An arginine on a helix stands out at the site studied here on the phage gp6-like head-tail connector protein, where it meets aromatic and acidic side chains of an antibody Fv. All structures and binding effects described are computed predictions, with no experimental measurement behind them.

Target sequence: MIQEIKDYLRIDDDADMGLEGIIQRGKKYLSRLTGTTLNFEEEDLPQQLLFDYCRYTINNSLEYFETNFATDILMLQLQEGVKACENESEA

Starting antibody: VH: QVQLVQSGAEVKKPGSSVKVSCKTSGGTFTNYWINWVRQAPGQGPEWMGRVFTEDGYTNYAQKFQGRITITADKSTSTAYMELSSLTSEDTAIYYCARSIILGGIFLFLYWGQGTLVTVSS VL: QSVLTQPPSASGTPGQRVTISCSGSSSNIGLDRLNWYQHLPGTAPKLLMSSVINRPSGVPARFSGSKSGTSASLAISGLRSEDEADYYCASSEGVLSPVVFGGGTKLTVL

Co-folded model of the target and the binder:
């Protein structure tokens, strides 16, 4: 995960001192927006949104993230909401 | 089946505080939002705030900012809503709701039974 | 902050079709961001409809939803005395935004 994010962001190994914290905040933020446990390792949409969250944070642009990715966030919320409805009705 | 069980009715004096509990049973507590909604006599429902049970992150309605505190205790699967500086206008039934996000907004799937809070002088 | 406006009351006789409106905005109803709740006195509110048209499992098929522009409608066909309740629409501008409820519609079955 960390190395994949460094590669995406074009960050050298020596520039990693805030990145783990940024990743954890990104995971919490996206989990709050969907109300679910997300699979950042195996699912493309959660992973891509996390990578872009990290990019926006590092570039001091995080205030624009939700607006610029609103469609992707809505799609993630829809797929996760459908899963959550199916789990609740089957319980 | 998921159930939300709230604490019992309370009678309070103006100026005091109330803390209502909301226990989740029969399902997973963490990674859900618990929203709090109240309904005063003759009024529609009024959203008060919410907590994300995984990390305790909250949003509060502006009307209650400064006198509401919403928390989540993962060890007991219980959410709490505390409202301070009570007035007679806070007399209402208080509900917690286990919520999912569908289509970018909250859907309140399961509601607690409600807690009547009466504020009288 | 968006306001959801409902008529304060509605009525019908058993077997009739009745509709309850909810007026909102392009940023909520226009994006299908509207849920309906039924509140029978003495009970907890119950989810009735989601995303304007979706009917959860266990809700009778005589309940349906629609929209036109920034106004949504809940329709009840084959009206029954047990449908006498308060009906609320609800929405928000987004997940981290406040939840807004309509003022509610008291449905009386004559």
């Amino acid at each position: 995960m960390i190395q994949e994010i460094k590669d995406y962001l074009r960050i050298d190994d020596d520039a990693d001192m805030g990145l783990e914290g940024i990743i954890q905040r990104g995971k919490k933020y996206l989990s709050r927006l969907t109300g679910t446990t997300l699979n950042f390792e195996e699912e493309d949409l959660p992973q891509q949104l996390l990578f872009d969250y990290c990019r926006y944070t590092i570039n001091n642009s995080l205030e624009y993230f939700e607006t610029n990715f609103a469609t992707d966030i809505l799609m993630l919320q829809l797929q996760e909401g459908v899963k959550a409805c199916e789990n609740e009705s089957e319980a | 089946q998921v159930q939300l069980v709230q604490s019992g009715a309370e009678v309070k004096k103006p100026g005091s505080s109330v803390k209502v509990s909301c226990k989740t049973s029969g399902g997973t507590f963490t990674n859900y939002w618990i929203n709090w909604v109240r309904q005063a006599p003759g009024q529609g429902p009024e959203w008060m705030g919410r907590v994300f049970t995984e990390d305790g992150y909250t949003n509060y309605a502006q009307k209650f900012q400064g006198r509401i505190t919403i928390t989540a205790d993962k060890s007991t699967s219980t959410a709490y809503m505390e409202l301070s500086s009570l007035t007679s206008e806070d007399t209402a039934i208080y509900y917690c709701a286990r919520s999912i996000i569908l289509g970018g907004i909250f859907l309140f799937l399961y509601w607690g039974q409600g807690t009547l809070v009466t504020v009288s002088s | 902050q968006s306001v959801l406006t409902q008529p304060p009351s509605a009525s019908g006789t058993p077997g009739q079709r009745v509709t309850i409106s909810c007026s909102g905005s392009s940023s909520n109803i226009g994006l299908d961001r509207l849920n309906w709740y039924q509140h029978l006195p003495g009970t907890a509110p119950k989810l009735l409809m989601s995303s304007v048209i979706n009917r959860p499992s266990g809700v009778p098929a005589r309940f349906s939803g629609s929209k036109s522009g920034t106004s949504a409608s809940l329709a009840i066909s084959g009206l029954r005395s047990e449908d006498e309740a308060d009906y609320y629409c609800a929405s928000s501008e987004g997940v981290l935004s406040p939840v807004v409820f309509g003022g509610g519609t008291k449905l009386t079955v004559l």

Numbering is sequential along each chain and follows no antibody scheme. At the start, heavy-chain Trp33, Phe52, Asp55 and Tyr57 gather around that arginine, target Arg32. CDR-H3 reaches target Leu33, Thr34 and the helical stretch from Gln77 to Glu88, while light-chain Val95 and Leu96 rest against target Leu33. This design is the initial running best.

The first mutant has arginine in place of heavy-chain Tyr110, a CDR-H3 residue lying against target Glu88. It is predicted to bind better and becomes the running best. Arg110 forms a salt bridge with Glu88 and a hydrogen bond to its backbone, although heavy-chain Tyr32 loses its own bond to that glutamate. Charge complementarity is the likely benefit.

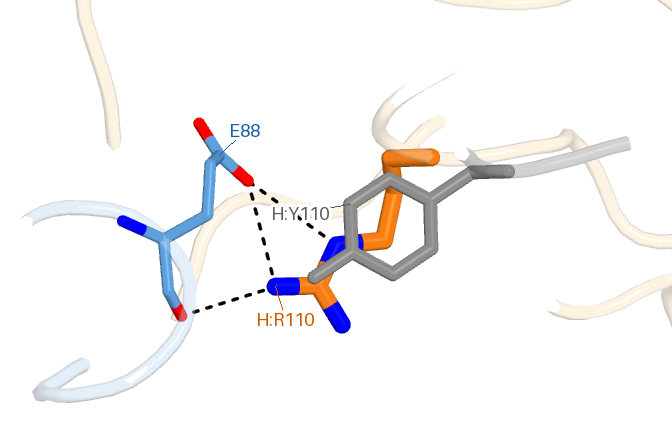
Arginine in place of heavy-chain Tyr110 near target Glu88, with the old side chain gray, the new one orange and target residues blue. These views use one predicted model apiece and draw its polar contacts as dashes; the description keeps to bonds found in a majority of the models.

Tyrosine is next tried in place of heavy-chain Ile101, which contacts target Leu33, Thr34 and Gln77 and shares a backbone hydrogen bond with Thr34. The mutant ranks far worse. It cannot be placed reliably on the target, perhaps because the ring is too bulky for the space that isoleucine fills.

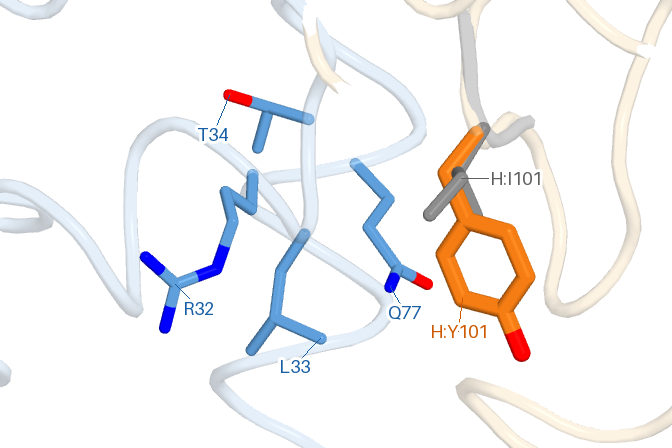
Tyrosine in place of heavy-chain Ile101, with target Arg32, Leu33, Thr34 and Gln77.

Serine in place of heavy-chain Phe29 (CDR-H1) is combined with glutamine in place of heavy-chain Glu54 (CDR-H2); neither original residue has a steady target contact. The pair comes out ahead in the prediction and is carried forward. Ser29 hydrogen-bonds to target Glu88, neighbouring Thr28 gains hydrogen bonds to target Asn87, and Gln54 grazes target Ser31, Thr36 and Thr37. A better-seated CDR-H1 may be responsible, but the substitutions cannot be credited separately.

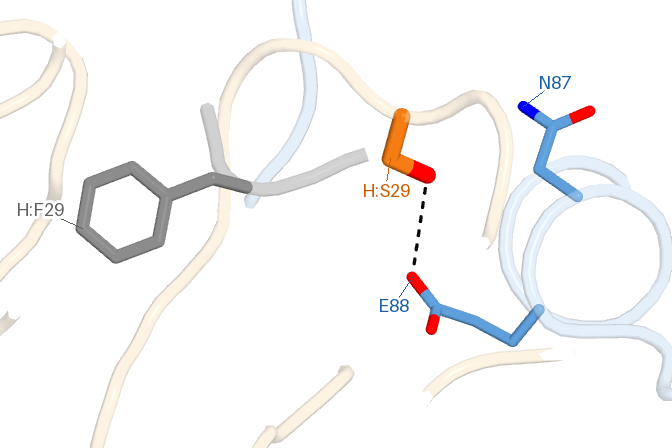
Serine in place of heavy-chain Phe29 near target Asn87 and Glu88, with the old binder laid onto the new pose.

Another mutant carries phenylalanine in place of heavy-chain Tyr57, which lies against target Arg32, and serine in place of heavy-chain Arg98, a salt-bridge partner of target Glu88. Together they are predicted to diminish binding. Phe57 still meets Arg32, but Ser98 has no steady contact and heavy-chain Thr28 lets go of target Asn87. The lost charge pair is a plausible cause, though it is not tested alone.

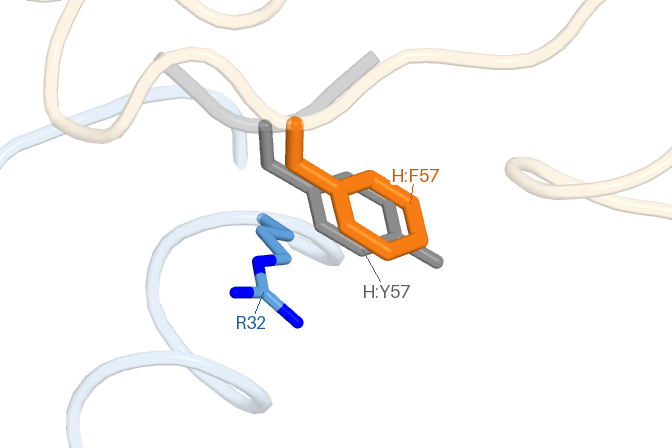
Phenylalanine in place of heavy-chain Tyr57, with target Arg32.

Alanine in place of heavy-chain Ser29, which hydrogen-bonds to target Glu88, accompanies glutamine in place of heavy-chain Tyr57, beside target Arg32. This combination ranks worse. Gln57 remains against Arg32, while Ala29 lacks the bonding hydroxyl and heavy-chain Thr28 loses its backbone bond to target Asn87. Removing either the hydroxyl or the aromatic ring could account for the decline.

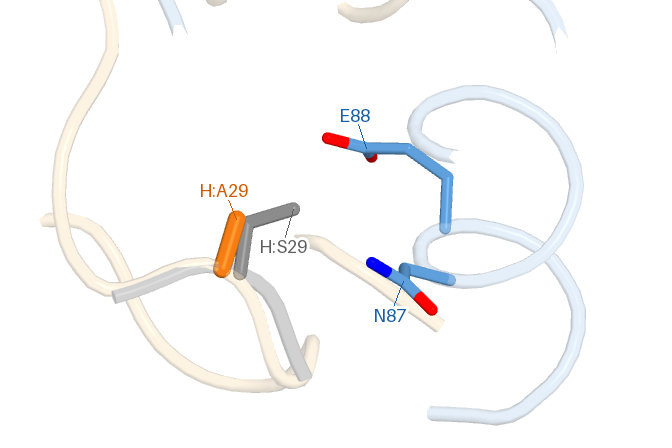
Alanine in place of heavy-chain Ser29, with target Asn87 and Glu88.

Histidine in place of heavy-chain Trp33 is paired with glutamate in place of heavy-chain Leu109. The tryptophan lies against target Arg32 and hydrogen-bonds to its backbone; the leucine touches target Glu88. The prediction puts this mutant far behind. His33 keeps the contact without the hydrogen bond, and Glu109 makes no steady contact. The smaller ring may hold Arg32 less well, and the added negative charge may repel Glu88.

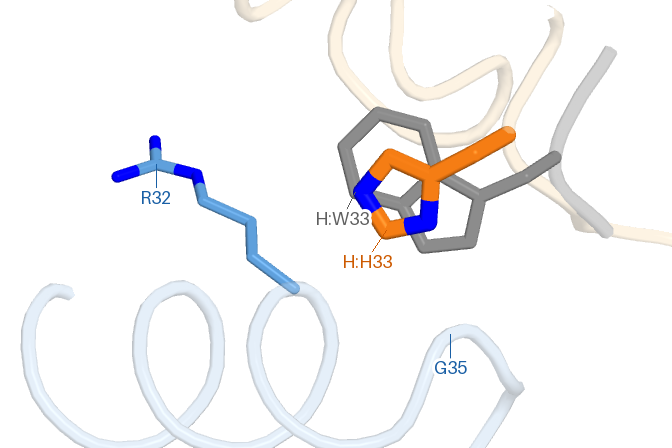
Histidine in place of heavy-chain Trp33, with target Arg32 and Gly35.

Valine is then tested in place of heavy-chain Ile105, a CDR-H3 residue with no steady target contact. The substitution is predicted to boost binding and joins the running best. Val105 also stays clear of the target, but heavy-chain Ile100 now touches target Cys85, and the backbone of heavy-chain Gly104 hydrogen-bonds to target Gln77. The effect is probably indirect, through the shape of the loop.

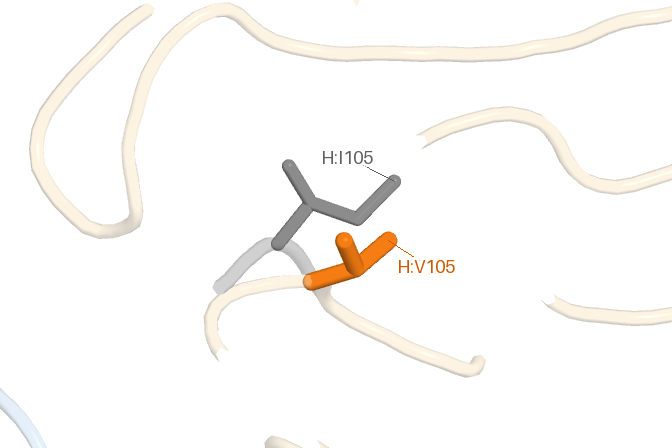
Valine in place of heavy-chain Ile105, with no target residue close enough to be drawn.

The next mutant has tryptophan in place of heavy-chain Phe52, which rests on target Ser31, Arg32 and Gly35. It is predicted to bind far worse. Trp52 keeps these neighbours and adds target Thr36, so the contacts do not explain the result; the larger ring may simply fit poorly.

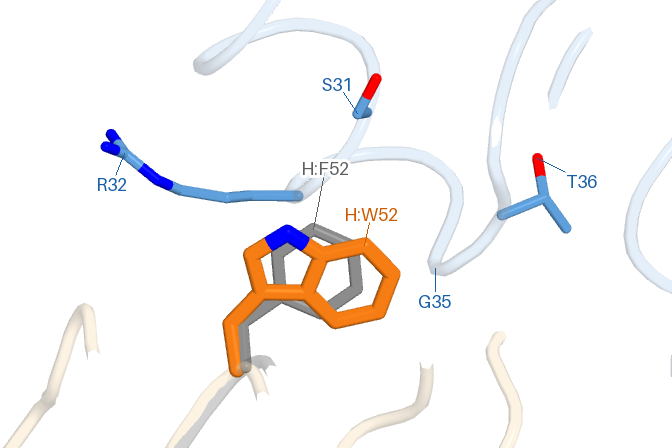
Tryptophan in place of heavy-chain Phe52, with target Ser31, Arg32, Gly35 and Thr36.

In CDR-L3, isoleucine is tried in place of light-chain Val95, which touches target Leu33. The mutant comes out behind in the prediction. Ile95 still meets Leu33, but heavy-chain Ile100 and Leu102 lose contact with target Cys85 and Gly81, respectively. The extra bulk may nudge CDR-H3 out of position.

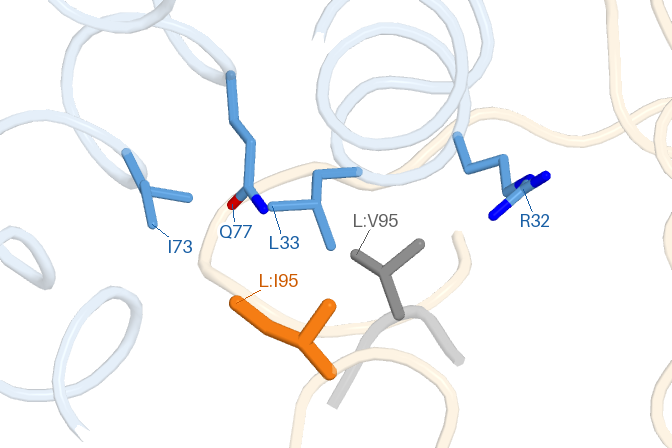
Isoleucine in place of light-chain Val95, with target Arg32, Leu33, Ile73 and Gln77.

Tyrosine in place of heavy-chain Leu102 alters a side chain that covers target Leu78, Gly81 and Val82. This mutant ranks worse. Tyr102 retains Leu78 and Gly81 but misses Val82, and heavy-chain Ile100 leaves target Cys85. A flat ring seems to match this nonpolar helix surface less closely than leucine does.

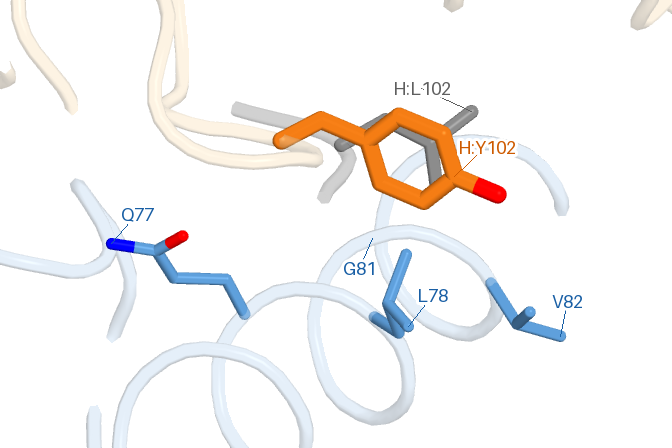
Tyrosine in place of heavy-chain Leu102, with target Gln77, Leu78, Gly81 and Val82.

Threonine in place of heavy-chain Asp55 changes the CDR-H2 residue that forms a salt bridge with target Arg32. Predicted binding is greatly diminished, and no reliable binding arrangement emerges. Neutral threonine cannot balance the arginine's charge, which suggests that this salt bridge anchors the complex.

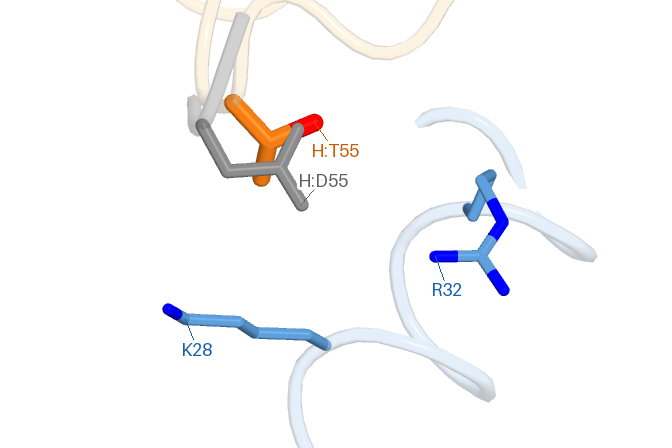
Threonine in place of heavy-chain Asp55, with target Lys28 and Arg32.

Isoleucine is next tried in place of heavy-chain Leu102, the contact for target Leu78, Gly81 and Val82. The mutant is predicted to bind worse. Ile102 only brushes Gly81. Since the two side chains are isomers, shape is the likely issue: isoleucine branches closer to the backbone.

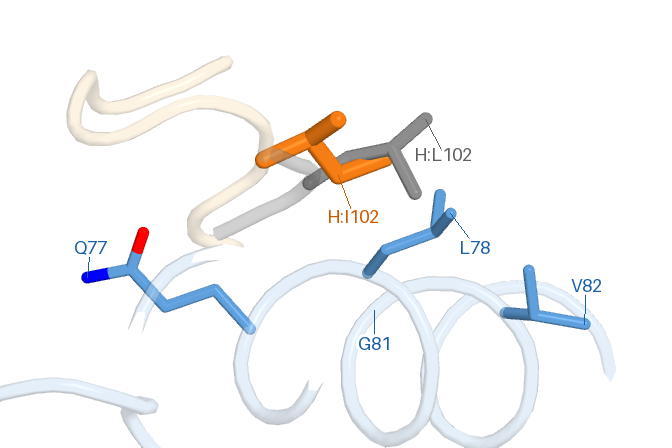
Isoleucine in place of heavy-chain Leu102, with target Gln77, Leu78, Gly81 and Val82.

Valine in place of heavy-chain Leu102 presents a shorter side chain to the same target patch. It ranks far worse. Val102 only skims target Gln77 and Gly81, apparently lacking the reach for Leu78 and Val82. Tyrosine, isoleucine and valine thus all forfeit the contact with Val82.

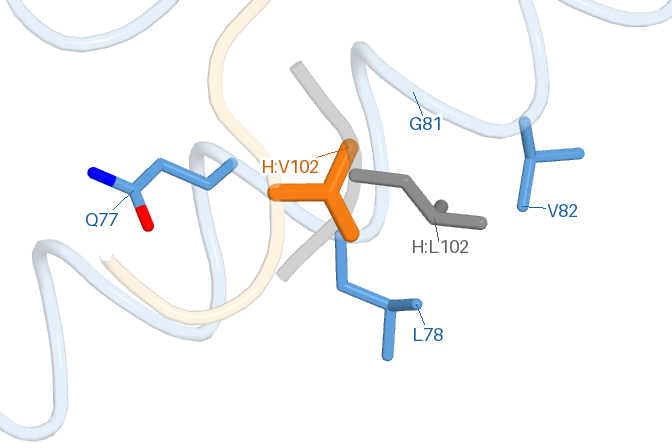
Valine in place of heavy-chain Leu102, with target Gln77, Leu78, Gly81 and Val82.

Glutamine in place of heavy-chain Ser29, by now only lightly touching target Asn87 and Glu88, comes with threonine in place of heavy-chain Tyr57, beside target Arg32. The pair falls far behind in the prediction. Gln29 lies against target Thr36 instead, and Thr57 stays on Arg32. A rearranged CDR-H1 or the missing ring could be responsible, but the contacts do not explain the size of the drop.

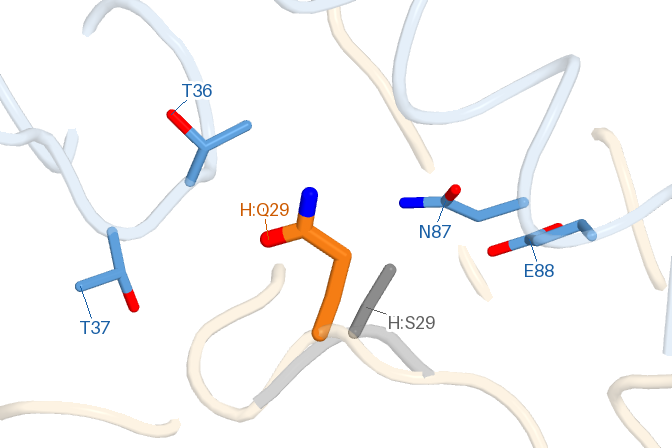
Glutamine in place of heavy-chain Ser29, with target Thr36, Thr37, Asn87 and Glu88.

A further mutant combines glycine in place of heavy-chain Arg98, which pairs with target Glu88, and tyrosine in place of heavy-chain Ile101, which contacts target Thr34 and Gln77. It is predicted to bind far worse, and its position on the target is uncertain. Tyr101 behaved this way alone in an earlier background, so the result says little about Gly98.

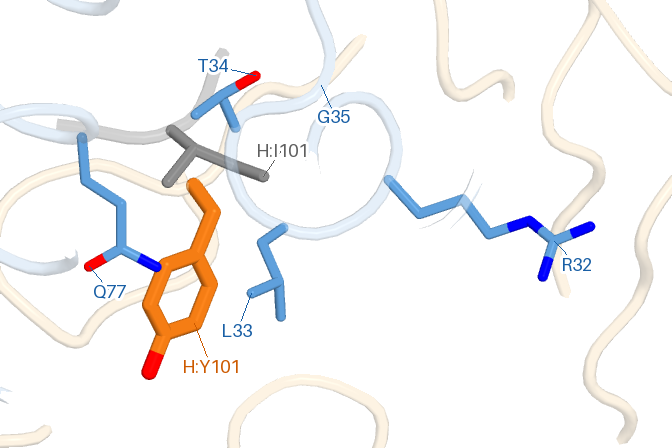
Tyrosine in place of heavy-chain Ile101, with target Arg32, Leu33, Thr34, Gly35 and Gln77.

Isoleucine is tested in place of heavy-chain Phe106, a CDR-H3 residue without steady target contact. The mutant ranks better and becomes the running best. Ile106 makes no steady contact either, while light-chain Leu96 gains one with target Arg32 and heavy-chain Thr28 loses one with target Glu90. The smaller side chain may let neighbouring loops settle differently, though the contacts give no clear reason.

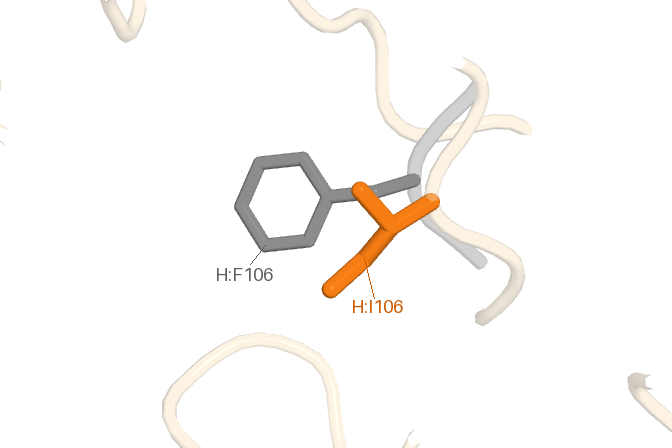
Isoleucine in place of heavy-chain Phe106, with no target residue close enough to be drawn.

Valine in place of heavy-chain Gly27, which grazes target Asn87 and Glu90, is paired with aspartate in place of heavy-chain Tyr57, next to target Arg32. The substitutions are predicted to diminish binding. Asp57 adds a salt bridge with Arg32, but Val27 has no steady contact, and heavy-chain Gln1 and Val2 lose their backbone bonds to target Glu90 and Glu88. Those losses, or removal of the ring, may outweigh the new charge pair.

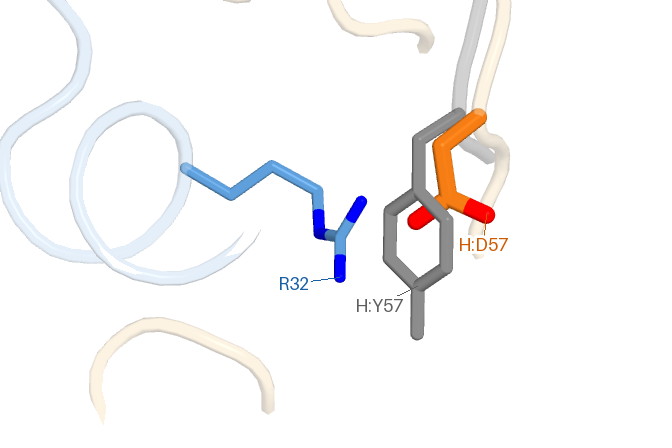
Aspartate in place of heavy-chain Tyr57, with target Arg32.

Leucine in place of heavy-chain Gln54 changes a residue in light contact with target Ser31, Thr36 and Thr37. Predicted binding is essentially unchanged, and the running best keeps glutamine. Leu54 only brushes target Lys28 and Ser31, consistent with a tolerant position at the edge of the interface.

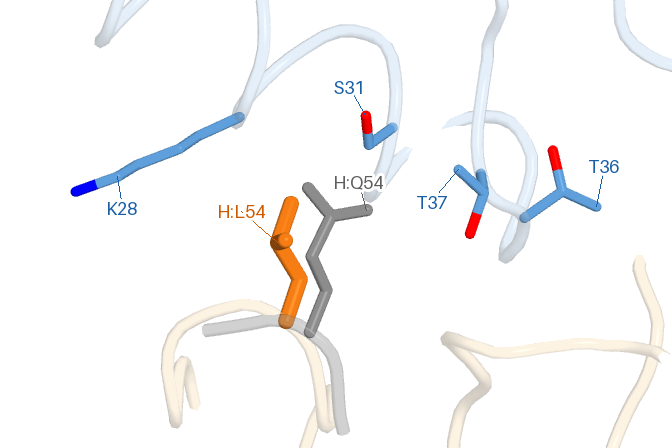
Leucine in place of heavy-chain Gln54, with target Lys28, Ser31, Thr36 and Thr37.

The best design overall carries heavy-chain Ser29, Gln54, Val105, Ile106 and Arg110, with the light chain unchanged. It ranks far better than the start, and its interface is predicted with confidence. None of the substituted residues has a steady target contact in this final model, so part of their benefit may be indirect.

Final antibody: VH: QVQLVQSGAEVKKPGSSVKVSCKTSGGTSTNYWINWVRQAPGQGPEWMGRVFTQDGYTNYAQKFQGRITITADKSTSTAYMELSSLTSEDTAIYYCARSIILGGVILFLRWGQGTLVTVSS VL: QSVLTQPPSASGTPGQRVTISCSGSSSNIGLDRLNWYQHLPGTAPKLLMSSVINRPSGVPARFSGSKSGTSASLAISGLRSEDEADYYCASSEGVLSPVVFGGGTKLTVL

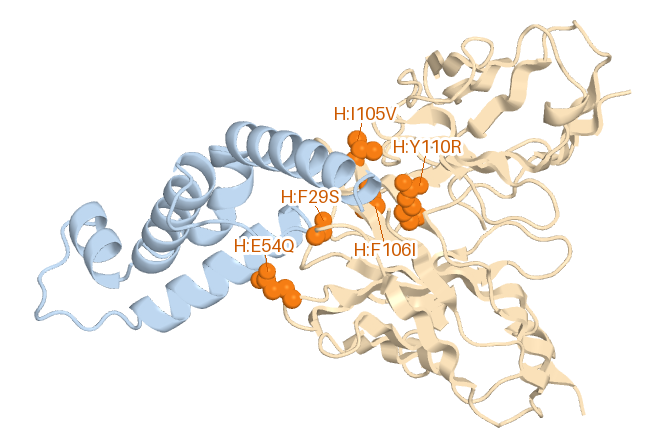
The final complex, with the target pale blue, the binder pale orange and side chains that differ from the start as orange spheres.

The predictions favor a binder that meets target Arg32 with a negative charge at heavy-chain position 55 and phenylalanine at 52. Heavy-chain Trp33 and Tyr57 also appear worth keeping, although they are replaced only in combination with other substitutions. Near target Glu88, the predictions favor positive charge, supplied by heavy-chain Arg110 and probably Arg98, alongside hydrogen bonds from CDR-H1 to target Asn87 and Thr37. The remaining surface calls for closely fitted aliphatic side chains: heavy-chain Ile101 at target Thr34 and Gln77, heavy-chain Leu102 across target Leu78, Gly81 and Val82, and light-chain Val95 at target Leu33. Modestly smaller residues are favored at heavy-chain 105 and 106. The changes to avoid are neutralizing heavy-chain Asp55, shortening or reshaping heavy-chain Leu102, and adding bulk at heavy-chain 52 or 101 or at light-chain 95.